# Tuning an antibody Fv against a DUF3168 domain-containing protein

The target is a DUF3168 domain-containing protein, and the binder is an antibody Fv. Every structure and outcome here comes from a structural model, so the effects are plausible but untested predictions.

Target sequence: MIDIENLIFTKIADMLRHEYPAINITGEFVNEPSSFPHVSIIMTDSTTIKNSIDGSSDYECSALRFEVNVYSNLKSGKKAQAKSIANMIDREFRNMNFVRVALLPMPNLAESGIYRMTGRYSGCCDGETFFRR

Starting design: VH: DVQLQESGPGLVKPSQSLSLTCSVTGYTIPIHHADSWIRQFPGNKLEWMGYIGLNGGAKFNPSLKSRFSITRDTSKNQFFLKLNSVTTEDTATYYCTRQHVINNSLEFWGQGTSVTVSS VL: DIQLTQTTSSLSASLGDRVTISCRASQDVRRHFNWYQQKPDGTVKLLIYYTSYLASGVPSRFTASGSGRDYSLAISNLEQEDIATYFCQQFYNNTATFGGGTKLEIK

Folding the sequences together gives this model.
């Protein structure tokens, strides 16, 4: 069985490293990154919900939720760099049928000269899907 | 296991439209799949024709231009191919598939149905 | 259009051998690369997705690798059931193309 979390992480990491070869990427939250740009990609939730395509309860899915944190410390253009990276990540999640729930700056490291953006993504995957029983 | 089965005419005349049905039966599949069509020409060359996602957009092979469409009937677990203005170059074995949208693989395939375009 | 080239159209090998099938893309496909097996009766099975991941039920004697434009599928300890045609496929930018196939025969 393939680890869906690891597949999603690997796809996004491969894309990011292609565009930013020295980018630091982690699968867990890092309170104060030591190198920049830095991205964390964390699966925050996996719950089973029932969905219906036609108003019946014939389909089940796992609601997967991801949190992405993007950090830049560029002296000039750190907001633009963080937004560029966030947009690339957003595109990858949309191609995997995830919906962006939030994308906003987080000011907690601003006095350290670090610009942080947090994105949250939700999607249904990895659940059992039944064709009418 | 998921099973896909193509059905439709095996012989179509030039300039007419080809219509095929894919019936999906069986058990649980991941919701991250799209419905797609593949064809295999004489000489074994495979061509991806396009997909339509459950909640997303569609993407079609540019080589088919406006001749090709995919529709579906979720109440019957069926999806359909329509290819207009066929020529002998559309003679092929047609496969319906379920495409995994995270890894873009064609994870489930039908058995294929042979279609000949001939006068 | 991204073209995929499988320069070897057929291979002949013995049971127990190891074979490698190569596929080259006309441009960098960033590891968005899959492999399929088509049996002589026409049935098709996914073997490998995203360069190197084994599909469900595929024996570990199948391995694959690649990056950029160059990708390969390796089959170890060949068995009779491995008689098939093997196709590479890329799916970069939500469009797909296939290689011409490599037919494997067991002598």
């Amino acid at each position: 069985m393939i680890d869906i979390e690891n597949l999603i992480f690997t796809k996004i990491a491969d894309m990011l490293r292609h565009e930013y070869p020295a980018i630091n990427i982690t699968g867990e939250f890092v309170n104060e990154p030591s190198s920049f740009p830095h991205v964390s990609i964390i699966m925050t939730d996996s719950t089973t919900i029932k969905n219906s395509i036609d108003g019946s309860s014939d389909y089940e899915c796992s609601a997967l939720r991801f949190e992405v944190n993007v950090y830049s410390n560029l002296k000039s253009g750190k907001k633009a760099q963080a937004k560029s990276i966030a947009n690339m990540i957003d595109r990858e999640f949309r191609n995997m049928n995830f919906v962006r729930v939030a994308l906003l700056p987080m000011p907690n490291l601003a006095e350290s000269g670090i610009y942080r953006m947090t994105g949250r993504y939700s999607g249904c995957c990895d659940g059992e899907t039944f064709f009418r029983r | 296991d998921v099973q896909l089965q193509e059905s439709g005419p095996g012989l179509v005349k030039p300039s007419q439209s080809l219509s095929l049905t894919c019936s999906v039966t069986g058990y649980t599949i991941p919701i991250h799949h799209a419905d797609s069509w593949i064809r295999q020409f004489p000489g074994n060359k495979l061509e991806w024709m396009g997909y339509i996602g459950l909640n997303g957009g569609a993407k079609f092979n540019p080589s088919l231009k406006s001749r090709f469409s995919i529709t579906r009937d979720t109440s019957k677990n069926q999806f359909f191919l329509k290819l207009n203005s066929v020529t002998t170059e559309d003679t092929a074995t047609y496969y319906c598939t379920r495409q995994h949208v995270i890894n873009n693989s064609l994870e489930f395939w039908g058995q294929g149905t042979s279609v000949t375009v001939s006068s | 259009d991204i073209q995929l080239t499988q320069t070897t159209s057929s291979l002949s090998a013995s049971l127990g051998d190891r074979v490698t099938i190569s596929c080259r893309a006309s441009q960098d496909v960033r590891r968005h690369f899959n492999w399929y097996q088509q049996k002589p009766d026409g049935t098709v099975k996914l073997l490998i997705y995203y360069t190197s991941y084994l599909a469900s039920g595929v024996p570990s004697r199948f391995t694959a690798s690649g990056s950029g434009r160059d990708y390969s599928l390796a089959i170890s300890n060949l068995e009779q059931e491995d008689i098939a045609t093997y196709f590479c496929q890329q799916f970069y930018n939500n469009t797909a193309t296939f290689g011409g196939g490599t037919k494997l025969e067991i002598k």

Numbering runs sequentially along each chain rather than following an antibody scheme. Binder residues are marked VH or VL, and unmarked residues belong to the target.

The starting design sits across a group of helices and nearby loops. In CDR-H3, VH Ile102 rests on Leu7, Ile8 and Met96, while CDR-H1 reaches Met96 and the area around Cys124. VL Tyr49, Tyr50 and Tyr53 gather around Leu7, and VL Arg30 and Arg31 form salt bridges with Glu19 and Asp14, respectively.

Trial 1. VH T28Y/I102V changes a threonine with no steady contact and the isoleucine on Leu7, Ile8 and Met96. The predicted outcome for engagement of the target is no real change, so the starting design remains the working design. The pose shifts, and VH Tyr28 reaches Ile53 and Tyr59. VH Val102 keeps the same hydrophobic partners and the backbone hydrogen bond to Lys11, suggesting that a smaller branched side chain can serve here.

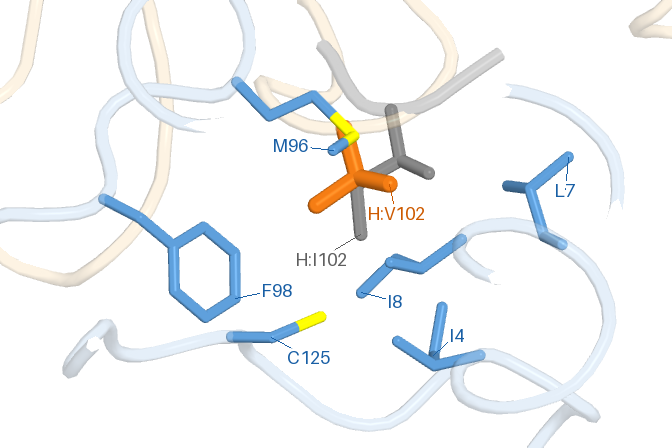
VH I102V near Leu7, Ile8 and Met96, with the old side chain gray, the new one orange and target residues blue. Here and below, any dashes link polar atoms that lie close in one sampled model; a bond that most other predictions lack is treated as absent in the text.

Trial 2. VH V101F replaces a valine that lies against Asn97. It is likely a large improvement and is carried forward. The ring covers Met96 as well as Asn97, probably filling space that valine could not. As the pose adjusts, VH Ile102 reaches Phe98, the VH Ile31 backbone hydrogen-bonds to Asn97, and VH Asn104 bonds to Lys11.

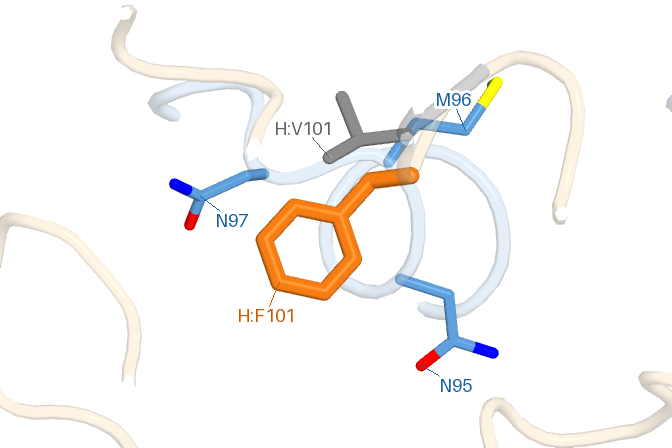
VH V101F beside Asn95, Met96 and Asn97.

Trial 3. VH F101Y with VL R31Y alters the ring on Met96 and Asn97 and the arginine paired with Asp14. In our computational screen, the pair is predicted to weaken binding greatly, and it is dropped. The model finds no reliable placement for the variant. Losing the salt bridge or pushing a hydroxyl into a snug site could be responsible.

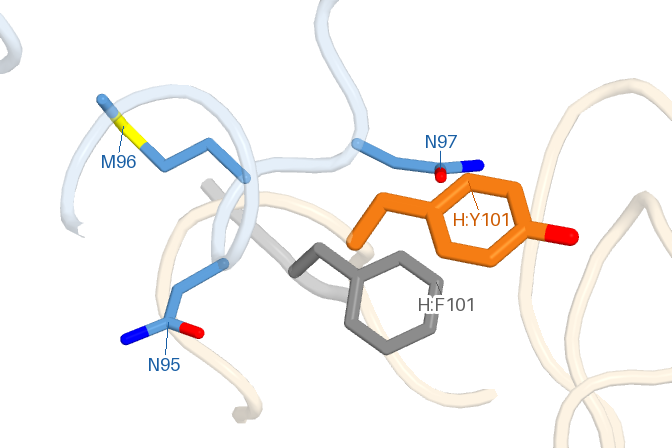
VH F101Y near Met96 and Asn97, overlaid on the earlier design's pose.

Trial 4. VH K59N/H100D with VL Y53F changes two VH residues without steady contacts and a tyrosine that bonds to Asn6 and lies on Leu7. The modelled outcome for engagement is a large loss, so the working design stands. No dependable pose emerges. The substitutions remove a hydroxyl and make VH more negative, but their effects cannot be separated here.

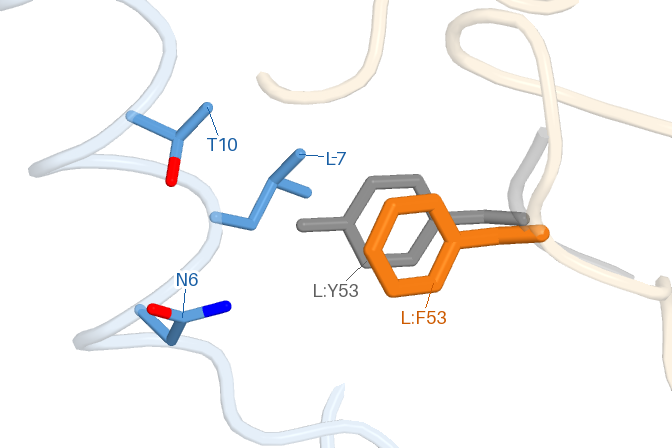
VL Y53F near Asn6, Leu7 and Thr10, overlaid on the earlier design's pose.

Trial 5. VH T28I/P30D/I102V alters a threonine grazing Ile53 and Tyr59, a proline against Asp126, and the isoleucine on Ile8, Met96 and Phe98. It is likely a major setback and is set aside. The binder's position becomes uncertain. Since valine was tolerated in trial 1, albeit in a different pose, repulsion between VH Asp30 and Asp126 is a reasonable suspect.

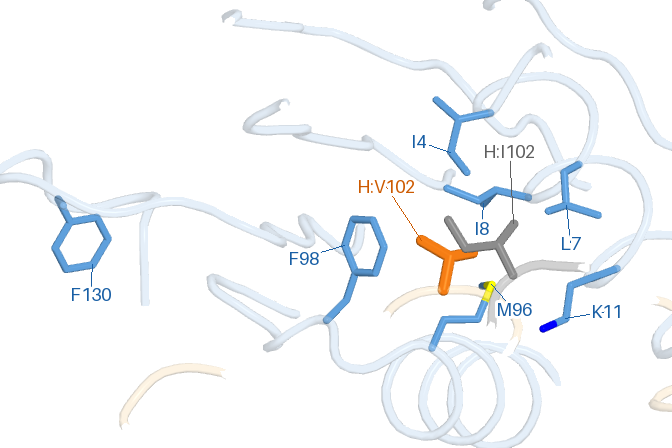
VH I102V near Ile8, Lys11, Met96 and Phe98.

Trial 6. VH G53K with VL H32Y replaces a glycine with no steady contact and a histidine that just brushes Lys11. Our screen predicts stronger binding, and both substitutions join the working design. VH Lys53 hydrogen-bonds to Asn97, while VL Tyr32 lies along Lys11 and bonds to Glu92. Each longer side chain appears to reach a polar partner its predecessor missed, so either or both may contribute.

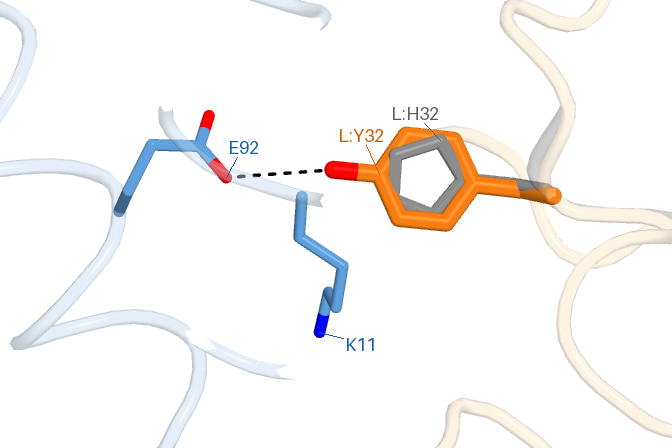
VL H32Y with Lys11 and Glu92.

Trial 7. VL R30H/Y50I changes the arginine against His18 and a tyrosine that covers Leu7 and Lys11 and bonds to Asp14. The computed outcome for engagement is a large loss, and neither substitution is kept. In a shifted pose, VL His30 meets Arg91, VL Ile50 only skims Lys11 and Met15, and CDR-H1 loses bonds to Asn97 and Cys124. Isoleucine offers neither a flat face nor a hydroxyl, which may explain part of the decline.

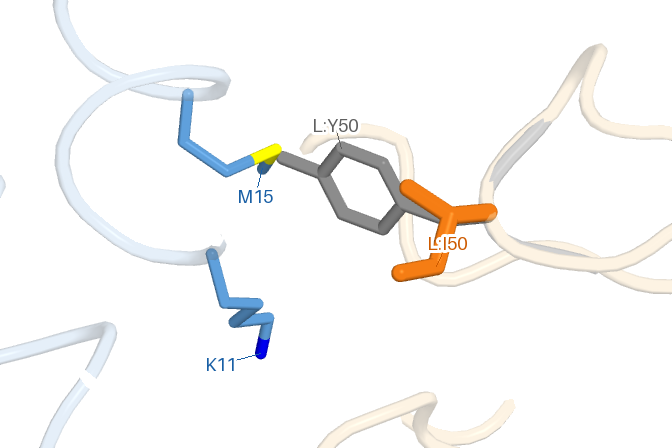
VL Y50I near Lys11 and Met15, with the old binder overlaid on the new pose.

Trial 8. VL S56G removes a side chain that has no steady contact. It is likely a wash and is not adopted. Glycine makes no lasting contact either, as fits a position away from the interface.

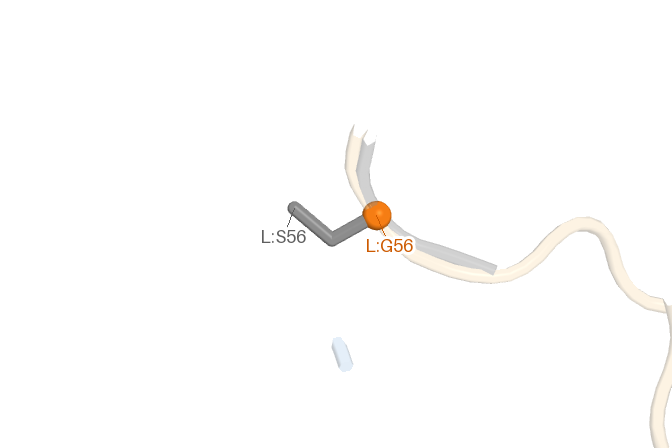
VL S56G, with the old binder overlaid on the new pose and no target residue close enough to draw.

Trial 9. VH T28I with VL Y53F changes a threonine now clear of the target and the tyrosine that rests on Leu7 and bonds to Asn6 and Thr10. The screen predicts essentially unchanged binding, so the working design stays. VH Ile28 finds no partner, and VL Phe53 lies against Leu7 and Thr10. The hydroxyl seems dispensable, which points toward the VH substitutions as the trouble in trial 4.

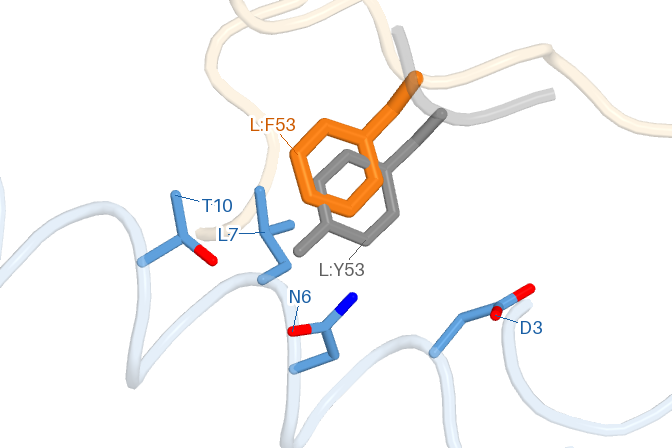
VL Y53F beside Asn6, Leu7 and Thr10.

Trial 10. VL Y49D/N94G replaces a framework tyrosine on Leu7 and an asparagine lightly touching Asn95. The predicted outcome for engagement is a steep loss, and the pair is discarded. Neither new residue holds a contact, the pose moves, and VH His32 loses Met96 and Phe98. Aspartate is a poor cover for leucine, though added loop flexibility from glycine could also matter.

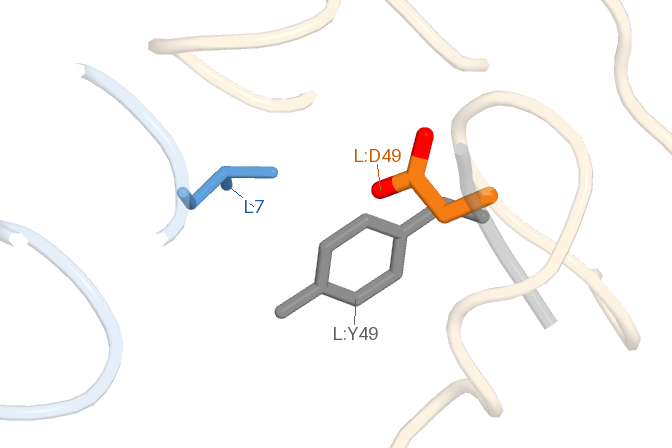
VL Y49D next to Leu7.

Trial 11. VH T28S trims the threonine, which has no steady partner. It likely makes little difference and is left behind. Serine only grazes Asp126. With tyrosine and isoleucine also appearing in neutral trials, this position looks permissive.

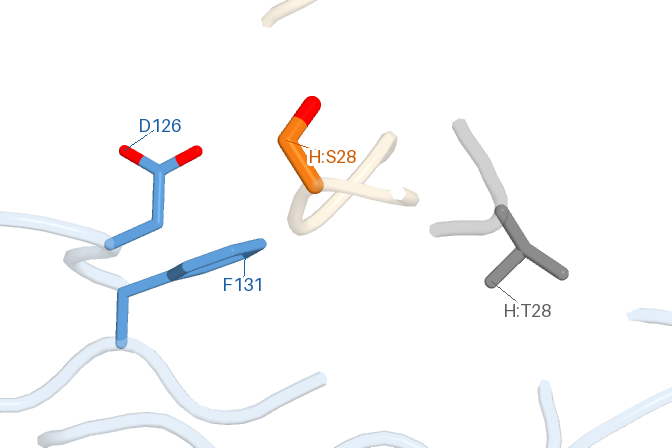
VH T28S near Asp126 and Phe131, with the old binder overlaid on the new pose.

Trial 12. VH P30H/N103L/L106N changes a proline and a leucine that currently lack steady contacts, plus an asparagine brushing Leu7. In our screen, the combination is predicted to strengthen binding, and it becomes the working design. VH His30 packs against Cys124 and hydrogen-bonds to Asp126, while VL Asn94 gains a bond to the Asn95 backbone. VH Leu103 still only brushes Leu7, and VH Asn106 stays clear. Histidine is the most visible explanation, but it is not tested alone.

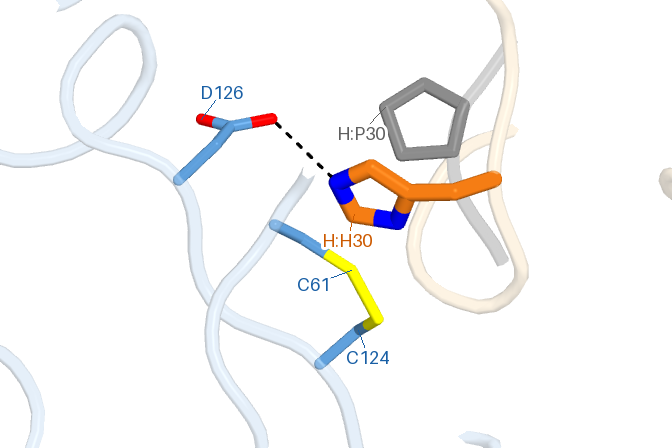
VH P30H with Cys61, Cys124 and Asp126.

Trial 13. VH I102E/E107I with VL R30K alters the isoleucine on Ile8, Met96 and Phe98, a glutamate without steady contact, and the arginine against His18. The modelled outcome for engagement is a large loss, and all three are dropped. No trustworthy pose is found. Burying a carboxylate in a hydrophobic pocket is costly, making VH Glu102 the leading suspect.

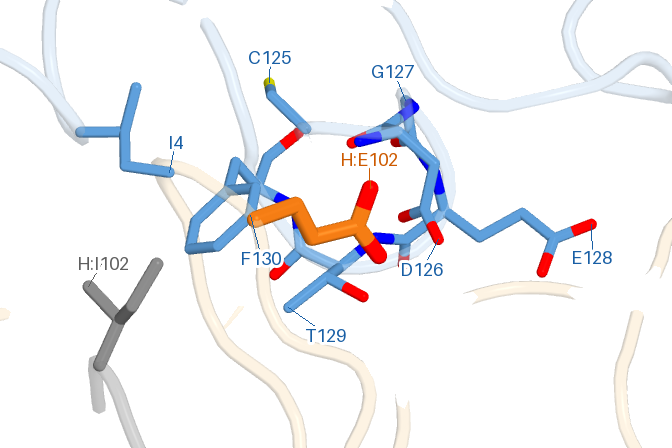
VH I102E near Ile4, Cys125 and Phe130, overlaid on the earlier design's pose.

Trial 14. VH N104S shortens the asparagine bonded to Lys11. It is likely a wash, so asparagine stays. Serine makes the same bond, suggesting that either small polar group will do. VL Arg30 also pairs with Glu19, without evident benefit.

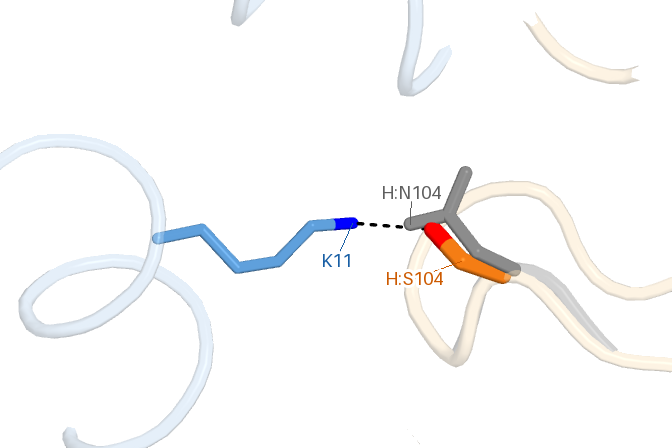
VH N104S beside Lys11.

Trial 15. VH I29L swaps a residue with no steady contact for its isomer. Our screen predicts about the same binding, and the working design is unchanged. Leucine also stays off the target and presumably fills the same role within the loop.

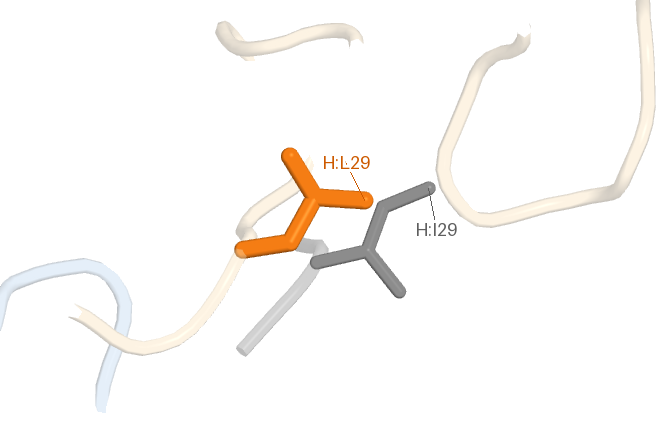
VH I29L, with no target residue close enough to draw.

Trial 16. VH I31R/S105A changes an isoleucine that touches Gly123 and bonds to Asn97 through its backbone, along with a serine lacking steady contact. The computed outcome for engagement is no appreciable change, and neither is adopted. VH Ala105 makes no contact. VH Arg31 gives up Gly123 but keeps the backbone bond, which may matter more than the side chain.

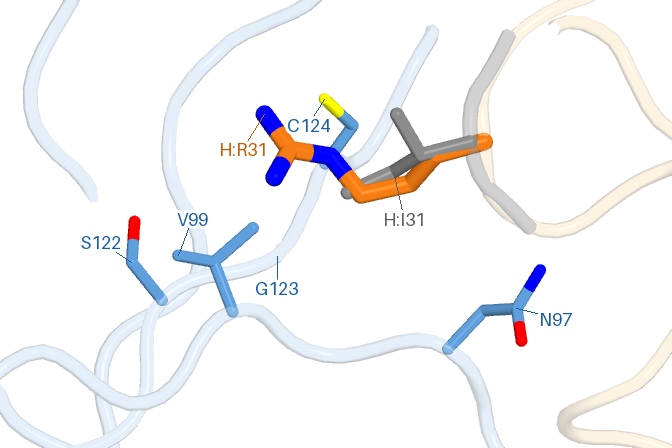
VH I31R near Asn97, Gly123 and Cys124.

Trial 17. VH I31T/R98K with VL Y49K changes that same isoleucine, an arginine without steady contact, and the tyrosine on Leu7. It is likely a major setback and is not kept. VH Thr31 retains the backbone bond, VH Lys98 pairs with Asp126, and VL Lys49 meets Ile2 instead of Leu7. Meanwhile, VH His30 loses its bond to Asp126, and VH His32 loses Met96 and Phe98. As in trial 10, removing the VL Tyr49 ring may unsettle the wider interface, though neither trial isolates it.

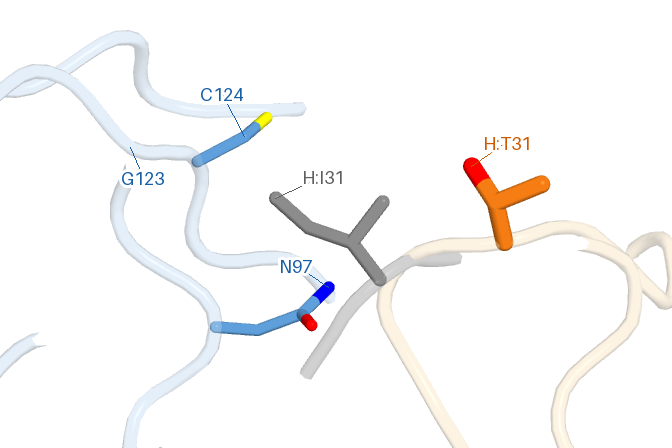
VH I31T near Asn97, Gly123 and Cys124.

The best design overall comes from trial 12 and carries VH P30H/G53K/V101F/N103L/L106N and VL H32Y. It is predicted to bind far better than the start, with a confidently modelled interface.

Final design: VH: DVQLQESGPGLVKPSQSLSLTCSVTGYTIHIHHADSWIRQFPGNKLEWMGYIKLNGGAKFNPSLKSRFSITRDTSKNQFFLKLNSVTTEDTATYYCTRQHFILNSNEFWGQGTSVTVSS VL: DIQLTQTTSSLSASLGDRVTISCRASQDVRRYFNWYQQKPDGTVKLLIYYTSYLASGVPSRFTASGSGRDYSLAISNLEQEDIATYFCQQFYNNTATFGGGTKLEIK

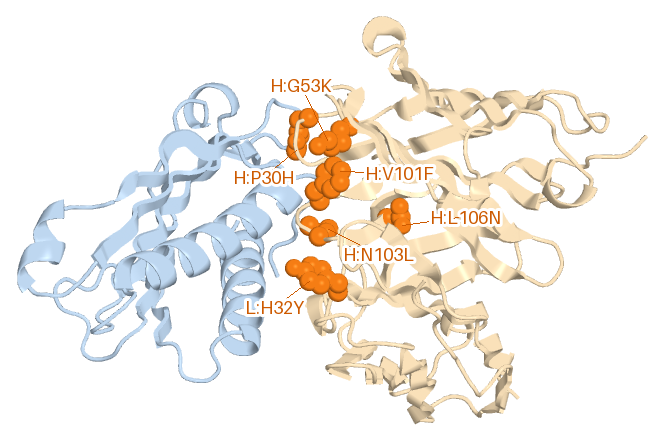
The final complex, with the target pale blue, the binder pale orange and side chains that differ from the start as orange spheres.

For this target, the predictions favor a hydrophobic center. Phenylalanine at VH 101, covering Met96 and Asn97, is the one gain traced to a single substitution. Beside it, VH 102 suits a branched nonpolar side chain against Ile8, Met96 and Phe98. Leu7 favors aromatic cover from VL 49, 50 and 53, with the hydroxyl at VL 53 apparently optional.

Around that center, the predictions favor matched polar partners: VL Tyr32 for Lys11 and Glu92, VL Arg31 and Tyr50 for Asp14, VH Lys53 for Asn97, VH His30 for Asp126, and asparagine or serine at VH 104 for Lys11. CDR-H1 also contributes through the VH 31 backbone and through VH His32, which contacts Met96, Phe98 and Cys124.

The changes to avoid, all inferred from combined substitutions, are acidic residues at VH 30 or 102, charge at VL 49, and loss of VL Tyr50 or Arg31. Extra contacts at the rim do not by themselves improve predicted binding.